# Designing a minibinder for a phage protein

The target is a phage protein: MMYTAVHLCPDGGVIRHPDTQEVANIQIGDFDSMDDAIQQACLDLKCTQMHNGTLTKGYGKGGFMVVPTQELEAV

The starting binder is: SKKELEENKKILQAMVDFLKKNAPDEAREIIEAAEEVLENSEDEEEIREFLRIARAHYDLIALKLEKKKQ

This is the structural model for those sequences.
Amino acid sequence: MMYTAVHLCPDGGVIRHPDTQEVANIQIGDFDSMDDAIQQACLDLKCTQMHNGTLTKGYGKGGFMVVPTQELEAV
Amino acid sequence: SKKELEENKKILQAMVDFLKKNAPDEAREIIEAAEEVLENSEDEEEIREFLRIARAHYDLIALKLEKKKQ
């Protein structure tokens, strides 16, 4: 299944591109499980997991949320 | 401060209530974890961490609901 990382503000808010209102995201890749996608996202984005696919770049620096890419088709 | 803790718990509870109403299966794991934190935690930083986590899920679900209304 394809997974993407949604960009988050420091307060957790989902970032959208100002022109298109599309959810800002970076594709992680195709994995058999979300846990595998989360591990790869942590390596690629130099982040640590806070809880169940929500990742942090460090205190006050925002982070990412790993979701199936198809979830963004509904937004 | 204790006042900030209480206010942040109220905000977190409101986000959890929203997720339970609108995405009970999709957000089940974060709902369960946040409810445990709301019941058991007096740690201001733990509550703030869960606010950030819950806001991410809240925002994504709210965007999905907004699209359904259009």

All structures and outcomes here are computed predictions, untested by experiment.

## The face of the binder's third helix

What is R55Y+D59N+K67M expected to do to binding?

Prediction: Decline, and a large one. In the starting design, binder Arg55 rests on target Gly12 and Gly13, while Asp59 and Lys67 hydrogen-bond to the target's backbone. The variant has no reliable placement, and no single mutation can be blamed. The starting design remains our baseline, which changes only when a variant beats it.

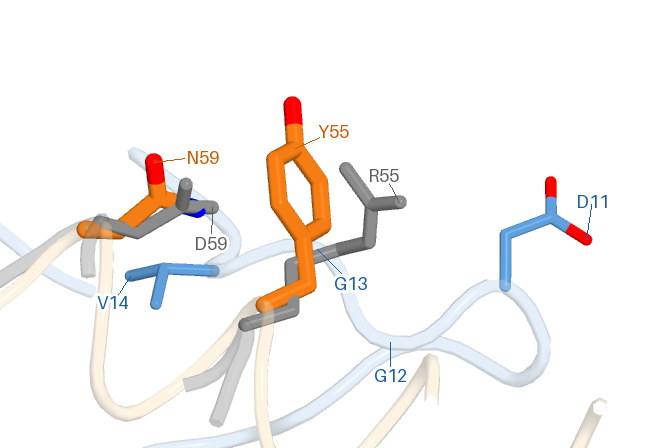
R55Y and D59N beside target Asp11 to Val14, with old side chains gray, new ones orange and target residues blue. Each close-up shows one of several predicted models, with close polar atoms joined by dashes; only those that persist from model to model count as bonds in the text.

Should L63V+K67V keep, gain or lose predicted binding?

Prediction: Likely to lose much of it. Binder Leu63 reaches target Arg16 and Val75, and Lys67 holds the target's tail. Valines may be too short for these jobs, and no dependable complex emerges.

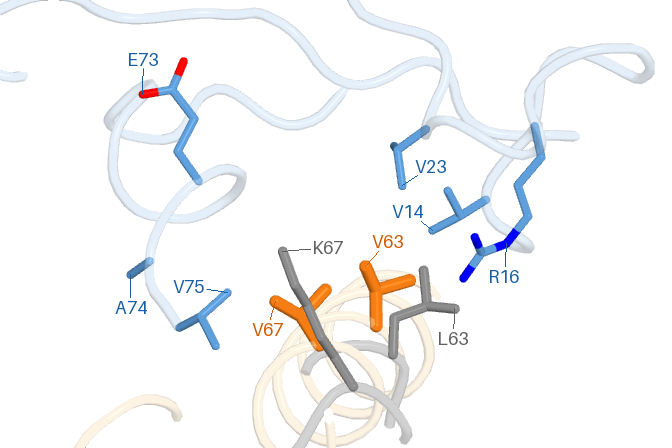
L63V and K67V near target Arg16, Ala74 and Val75.

With A56L+L60V+K64E, would you expect a stronger or weaker binder?

Prediction: Far weaker, with uncertain docking. Binder Ala56 lies close enough to target Gly12 for a backbone hydrogen bond, so leucine may crowd it. The other mutations shorten the side chain facing target Met65 and reverse the charge paired with target Glu71.

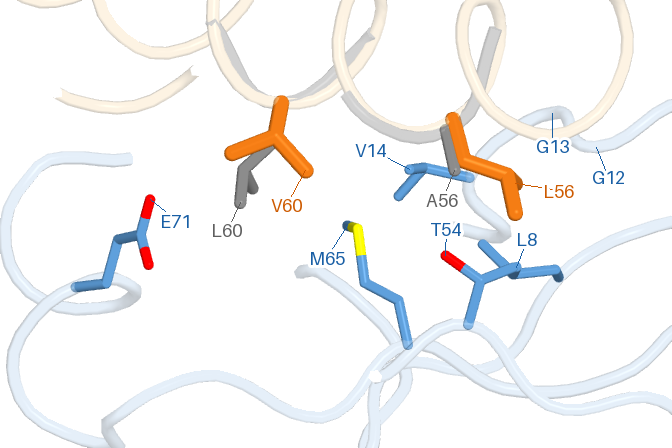
A56L and L60V, overlaid on the earlier pose, near target Leu8, Gly12 and Met65.

After E26K+A56V, does predicted binding go down?

Prediction: Yes, sharply. Removing binder Glu26 from beside the negative target Glu71 sounds helpful, yet the binder finds no clear seat. Extra bulk at position 56 is again a suspect.

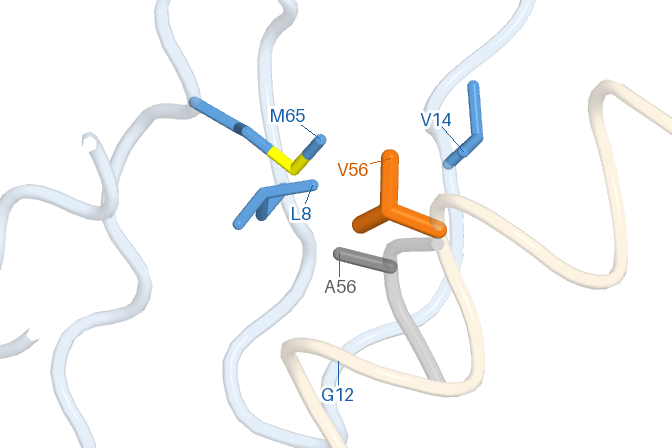
A56V among target Leu8, Gly12, Val14 and Met65.

## The flanks at target His51 and Glu71

Which word describes the expected effect of A33L+F50N?

Prediction: Decline. Binder Leu33 touches target His51 as alanine did, but Asn50 gives up phenylalanine's glancing contact there. Elsewhere, binder Leu60 loses touch with target Glu71.

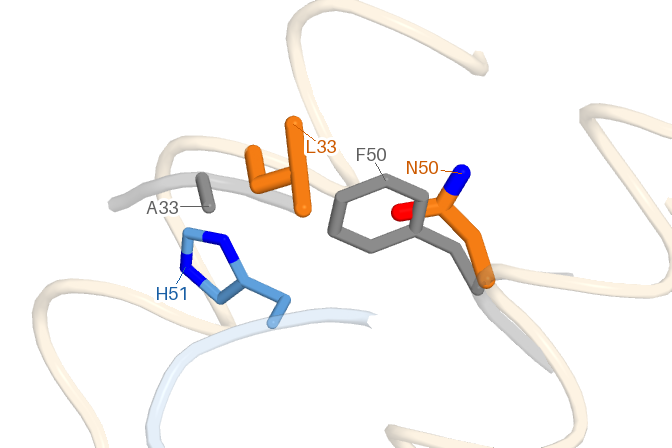
A33L and F50N beside target His51.

Is E45Y+A56L+K64W expected to keep, gain or lose binding?

Prediction: Likely to lose heavily, with no trustworthy arrangement. Binder Glu45 has no stable contact to forfeit, so suspicion falls on crowding at position 56 and on removing Lys64's salt bridge to target Glu71.

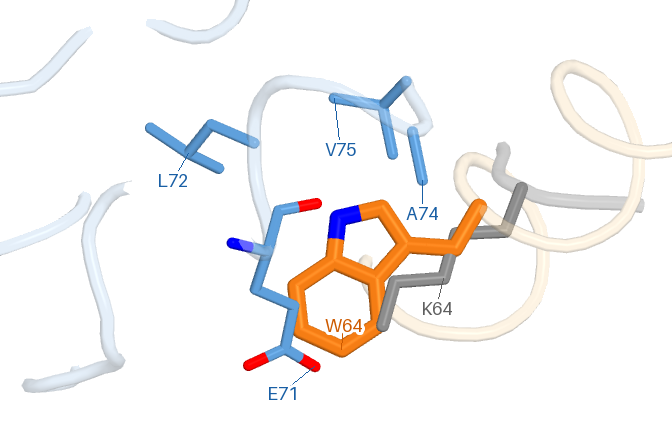
K64W, overlaid on the earlier pose, near target Glu71, Ala74 and Val75.

Would E26K+K64F make the modelled binder stronger or weaker?

Prediction: Much weaker. Binder Phe64 still meets target Ala74 and Val75 but cannot form the salt bridge to Glu71, which binder Lys26 only grazes. Hydrophobic contact seems a poor substitute here.

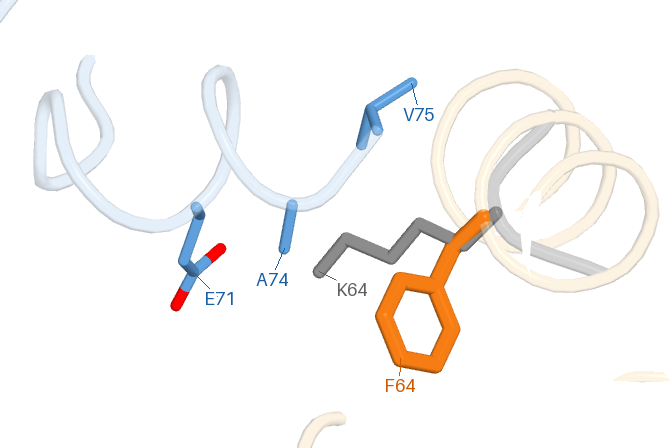
K64F beside target Glu71, Ala74 and Val75.

## Along the target's Gly12 loop

Does predicted binding fall after R52F+L63M+K64H?

Prediction: No, it stays about level. Binder Arg52 touches only target Asp11, whereas Phe52 also reaches Leu8, Pro10, Met50 and their neighbours. Met63 adds target Val14 and Val23, but His64 loses the salt bridge. Gains and losses may cancel, and none of these mutations is kept.

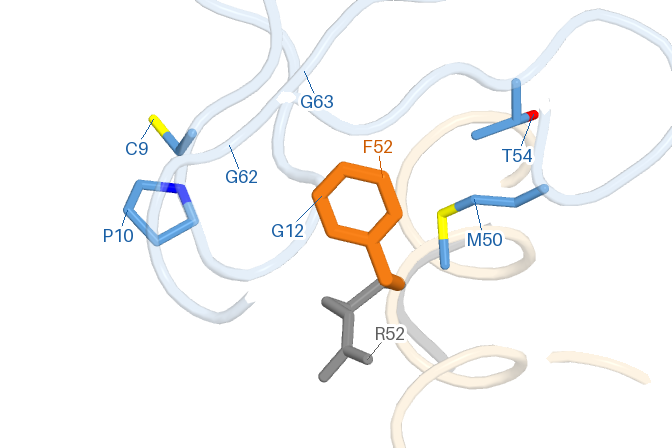
R52F among target Pro10, Gly12, Met50 and Thr54.

What should we expect from E45F+L63Q?

Prediction: Decline. Binder position 45 still makes no lasting contact, Gln63 abandons target Arg16 and Val75, and the binder sits differently. This suggests position 63 needs a nonpolar side chain.

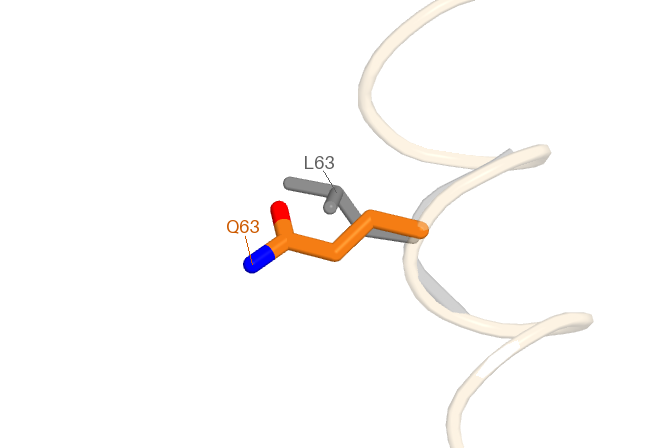
L63Q, with the old binder overlaid on the new pose.

Will A56G+L63M keep, gain or lose computed binding?

Prediction: Likely to gain. Binder Gly56 gives up alanine's contacts with target Leu8 and Met65 but preserves the backbone bond to Gly12. Met63 retains leucine's partners and adds target Val14. Glycine may ease a tight fit while flexible methionine reaches further, though their shares cannot be separated. Both enter the baseline.

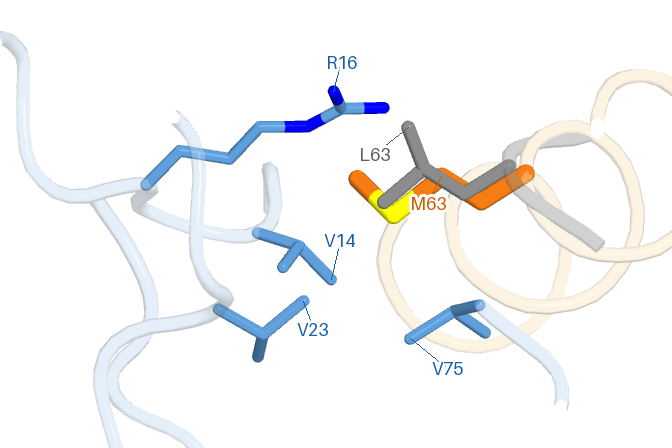
L63M near target Val14, Arg16, Val23 and Val75.

After H57A+K64H, does modelled binding drop?

Prediction: Yes, steeply, leaving no credible complex. The variant removes both the binder's His57 ring, which leans on target Met65, and the lysine paired with target Glu71. His64 was tolerated in different company, so losing His57 may matter.

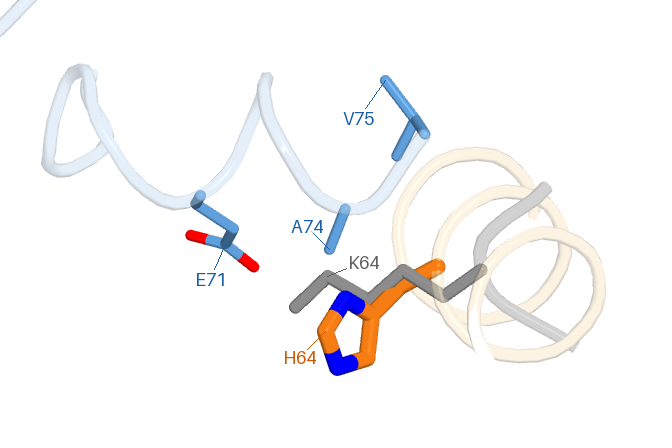
K64H, overlaid on the earlier pose, beside target Glu71, Ala74 and Val75.

What verdict sums up the forecast for E45M+D59Y?

Prediction: Decline, and a severe one, with the placement unresolved. Binder Glu45 merely brushes target Tyr59, but binder Asp59 hydrogen-bonds to the backbone of target Val14. Trading that compact acceptor for a bulky ring is the likelier cause.

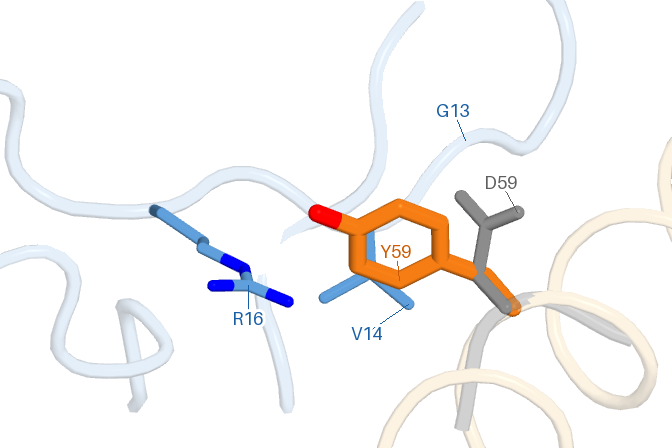
D59Y, overlaid on the earlier pose, near target Gly13, Val14 and Arg16.

## The target's strands at Met50 and Met65

Do you expect E49R+F50L to keep, gain or lose binding?

Prediction: Likely to lose. Binder Arg49 stays against target Met50 and adds a hydrogen bond to its backbone. However, binder positions 50 and 33 both leave target His51, and Arg55 loses its salt bridge to target Asp11, apparently outweighing the new bond.

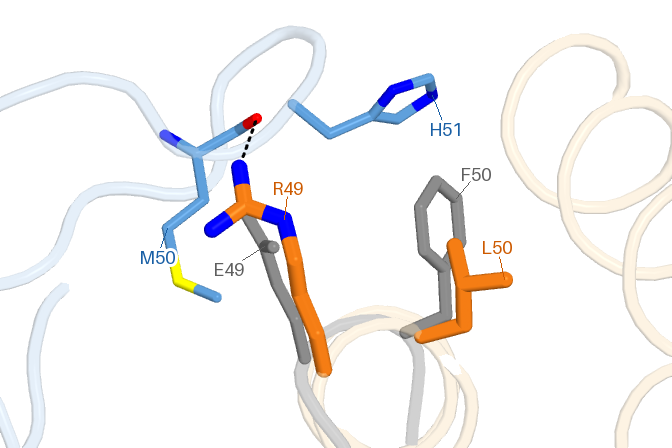
E49R and F50L beside target Met50 and His51.

If we make L51R+L60W, is the predicted binder stronger or weaker?

Prediction: Stronger. Binder Leu60 touches target Val14 and Met65. Trp60 extends this to Val6, Val23, Val67 and Val75, and hydrogen-bonds to Glu71. Its broad ring and NH group suit a hydrophobic patch with an acidic edge. Binder Arg51 has no regular partner, so tryptophan probably drives the gain. Both join the baseline.

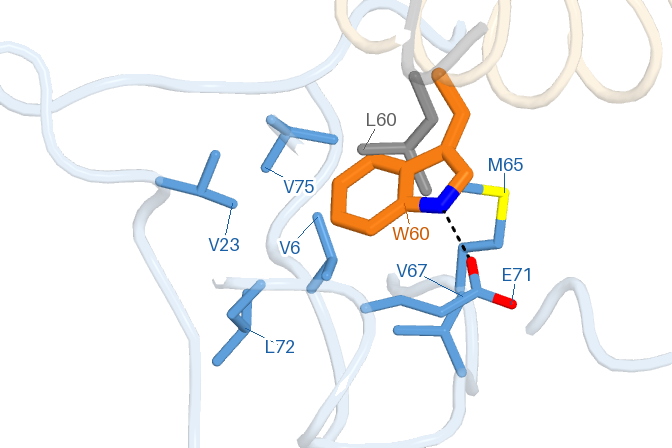
L60W among target Val6, Val23, Met65, Val67 and Glu71.

Does E26L+W60F lower the expected binding?

Prediction: Yes, greatly. Binder Phe60 loses target Val6, Val14, Val23 and Val67, and cannot hydrogen-bond to Glu71. Leu26 removes a repulsion with that glutamate without rescuing the variant. An aromatic ring alone seems insufficient.

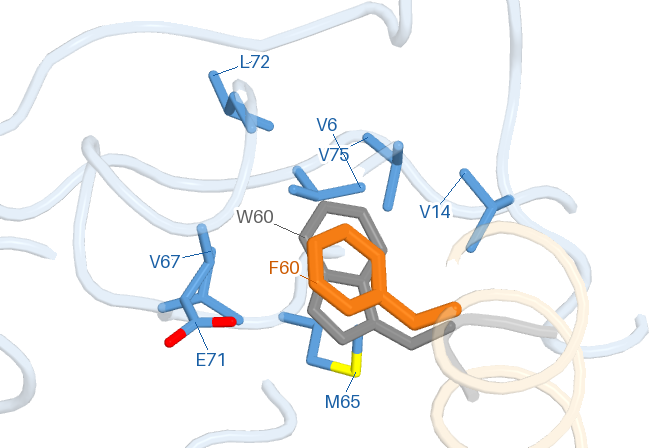
W60F near target Val6, Met65, Glu71 and Leu72.

How would you describe the expected effect of I30V+E49N+R52F?

Prediction: Improvement. Binder Phe52 again spreads beyond target Asp11 to Leu8, Pro10, Gly12, Met50, Thr54 and Gly62. Val30 and Asn49 largely repeat their predecessors' contacts, so the ring is the probable contributor, this time with Lys64 intact. All three are carried forward.

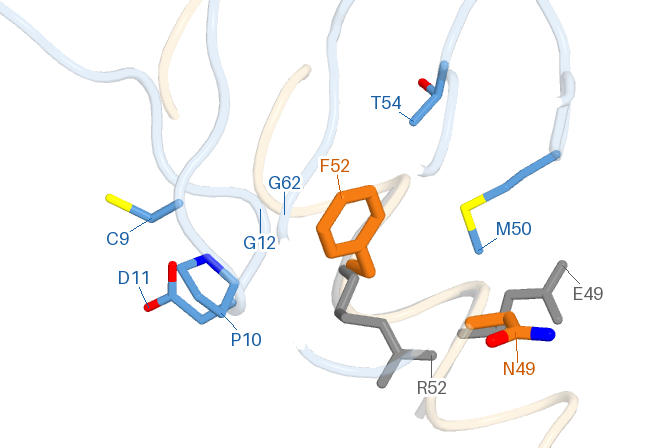
R52F and E49N near target Pro10, Asp11, Met50 and Thr54.

## Around target Pro10 and Arg16

Is F52S+M63V predicted to keep, gain or lose binding?

Prediction: Likely to lose a great deal. Binder Ser52 exchanges the ring's broad contact for a hydrogen bond to the backbone of target Gly12, while Val63 keeps target Val75 but loses Val14 and Arg16. Both mutations probably leave nonpolar surface uncovered.

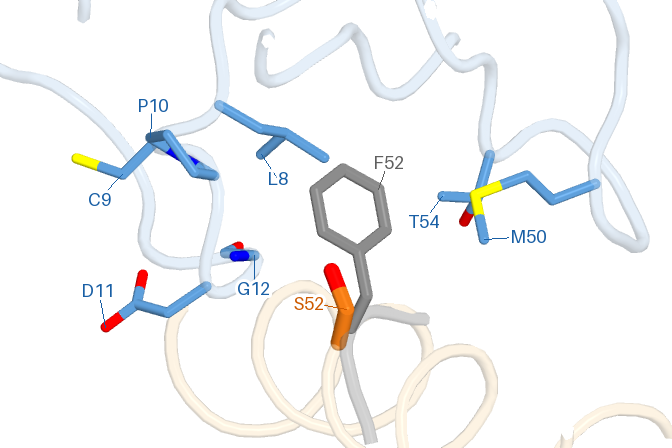
F52S among target Leu8, Pro10, Gly12 and Met50.

Would you expect E26D+M63L to bind more strongly or more weakly?

Prediction: Neither; it is comparable. Binder Leu63 meets target Val14, Arg16 and Val75 just as methionine does, and Asp26 stays clear of target Glu71 without evident benefit. The baseline stands.

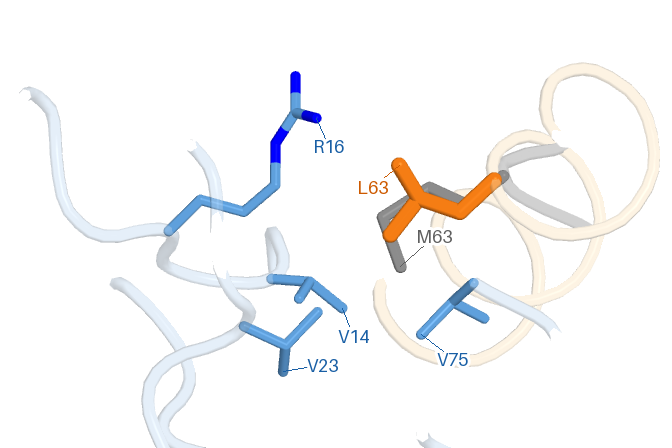
M63L beside target Val14, Arg16 and Val75.

After A33S+R55S+M63Y, does computed binding go down?

Prediction: Yes, a long way, and no convincing fit remains. Binder Ala33 only skims target His51, so the likelier causes are removing Arg55's salt bridge to target Asp11 and putting a rigid tyrosine in methionine's space.

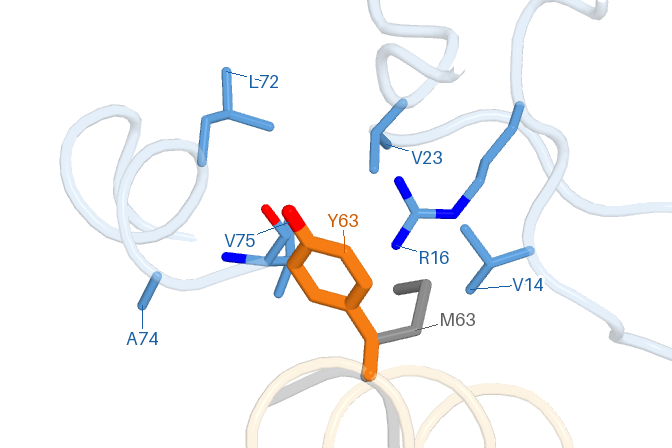
M63Y, overlaid on the earlier pose, near target Val14, Arg16 and Val75.

## The interface as a whole

The best design carries I30V+E49N+L51R+R52F+A56G+L60W+L63M and is predicted to bind far better than the start: SKKELEENKKILQAMVDFLKKNAPDEAREVIEAAEEVLENSEDEEEIRNFRFIARGHYDWIAMKLEKKKQ

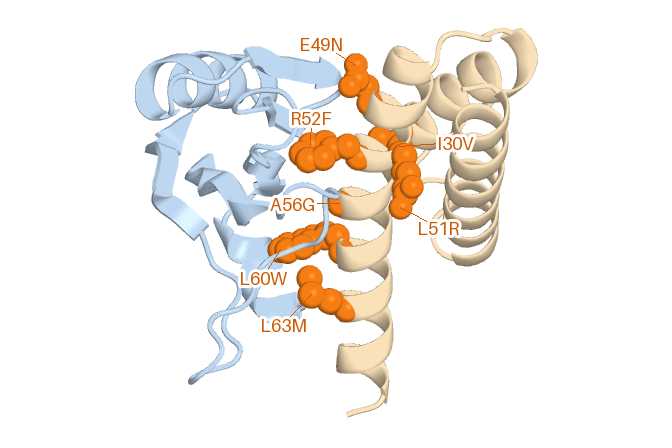
The final complex, with the target pale blue, the binder pale orange and side chains that differ from the start as orange spheres.

What does this target want? The predictions favor a binder helix with two aromatic anchors: Phe52 between the target's Gly12 loop and Met50, and Trp60 on the valine-rich patch around target Met65. Between them, they favor a tiny residue at binder position 56, where the backbones meet, and further along, methionine or leucine at 63.

Around this core, the favored designs keep binder Arg55 paired with target Asp11, Asp59 bonded to the backbone of target Val14, and Lys64 paired with target Glu71. They also retain His57 against target Met65 and Phe50 by target His51.

The predictions argue against valine or leucine at binder position 56, shrinking Phe52 or Trp60, placing valine, glutamine or tyrosine at 63, and giving up the polar contacts. Because every variant combines mutations, each preference for a single position remains an inference.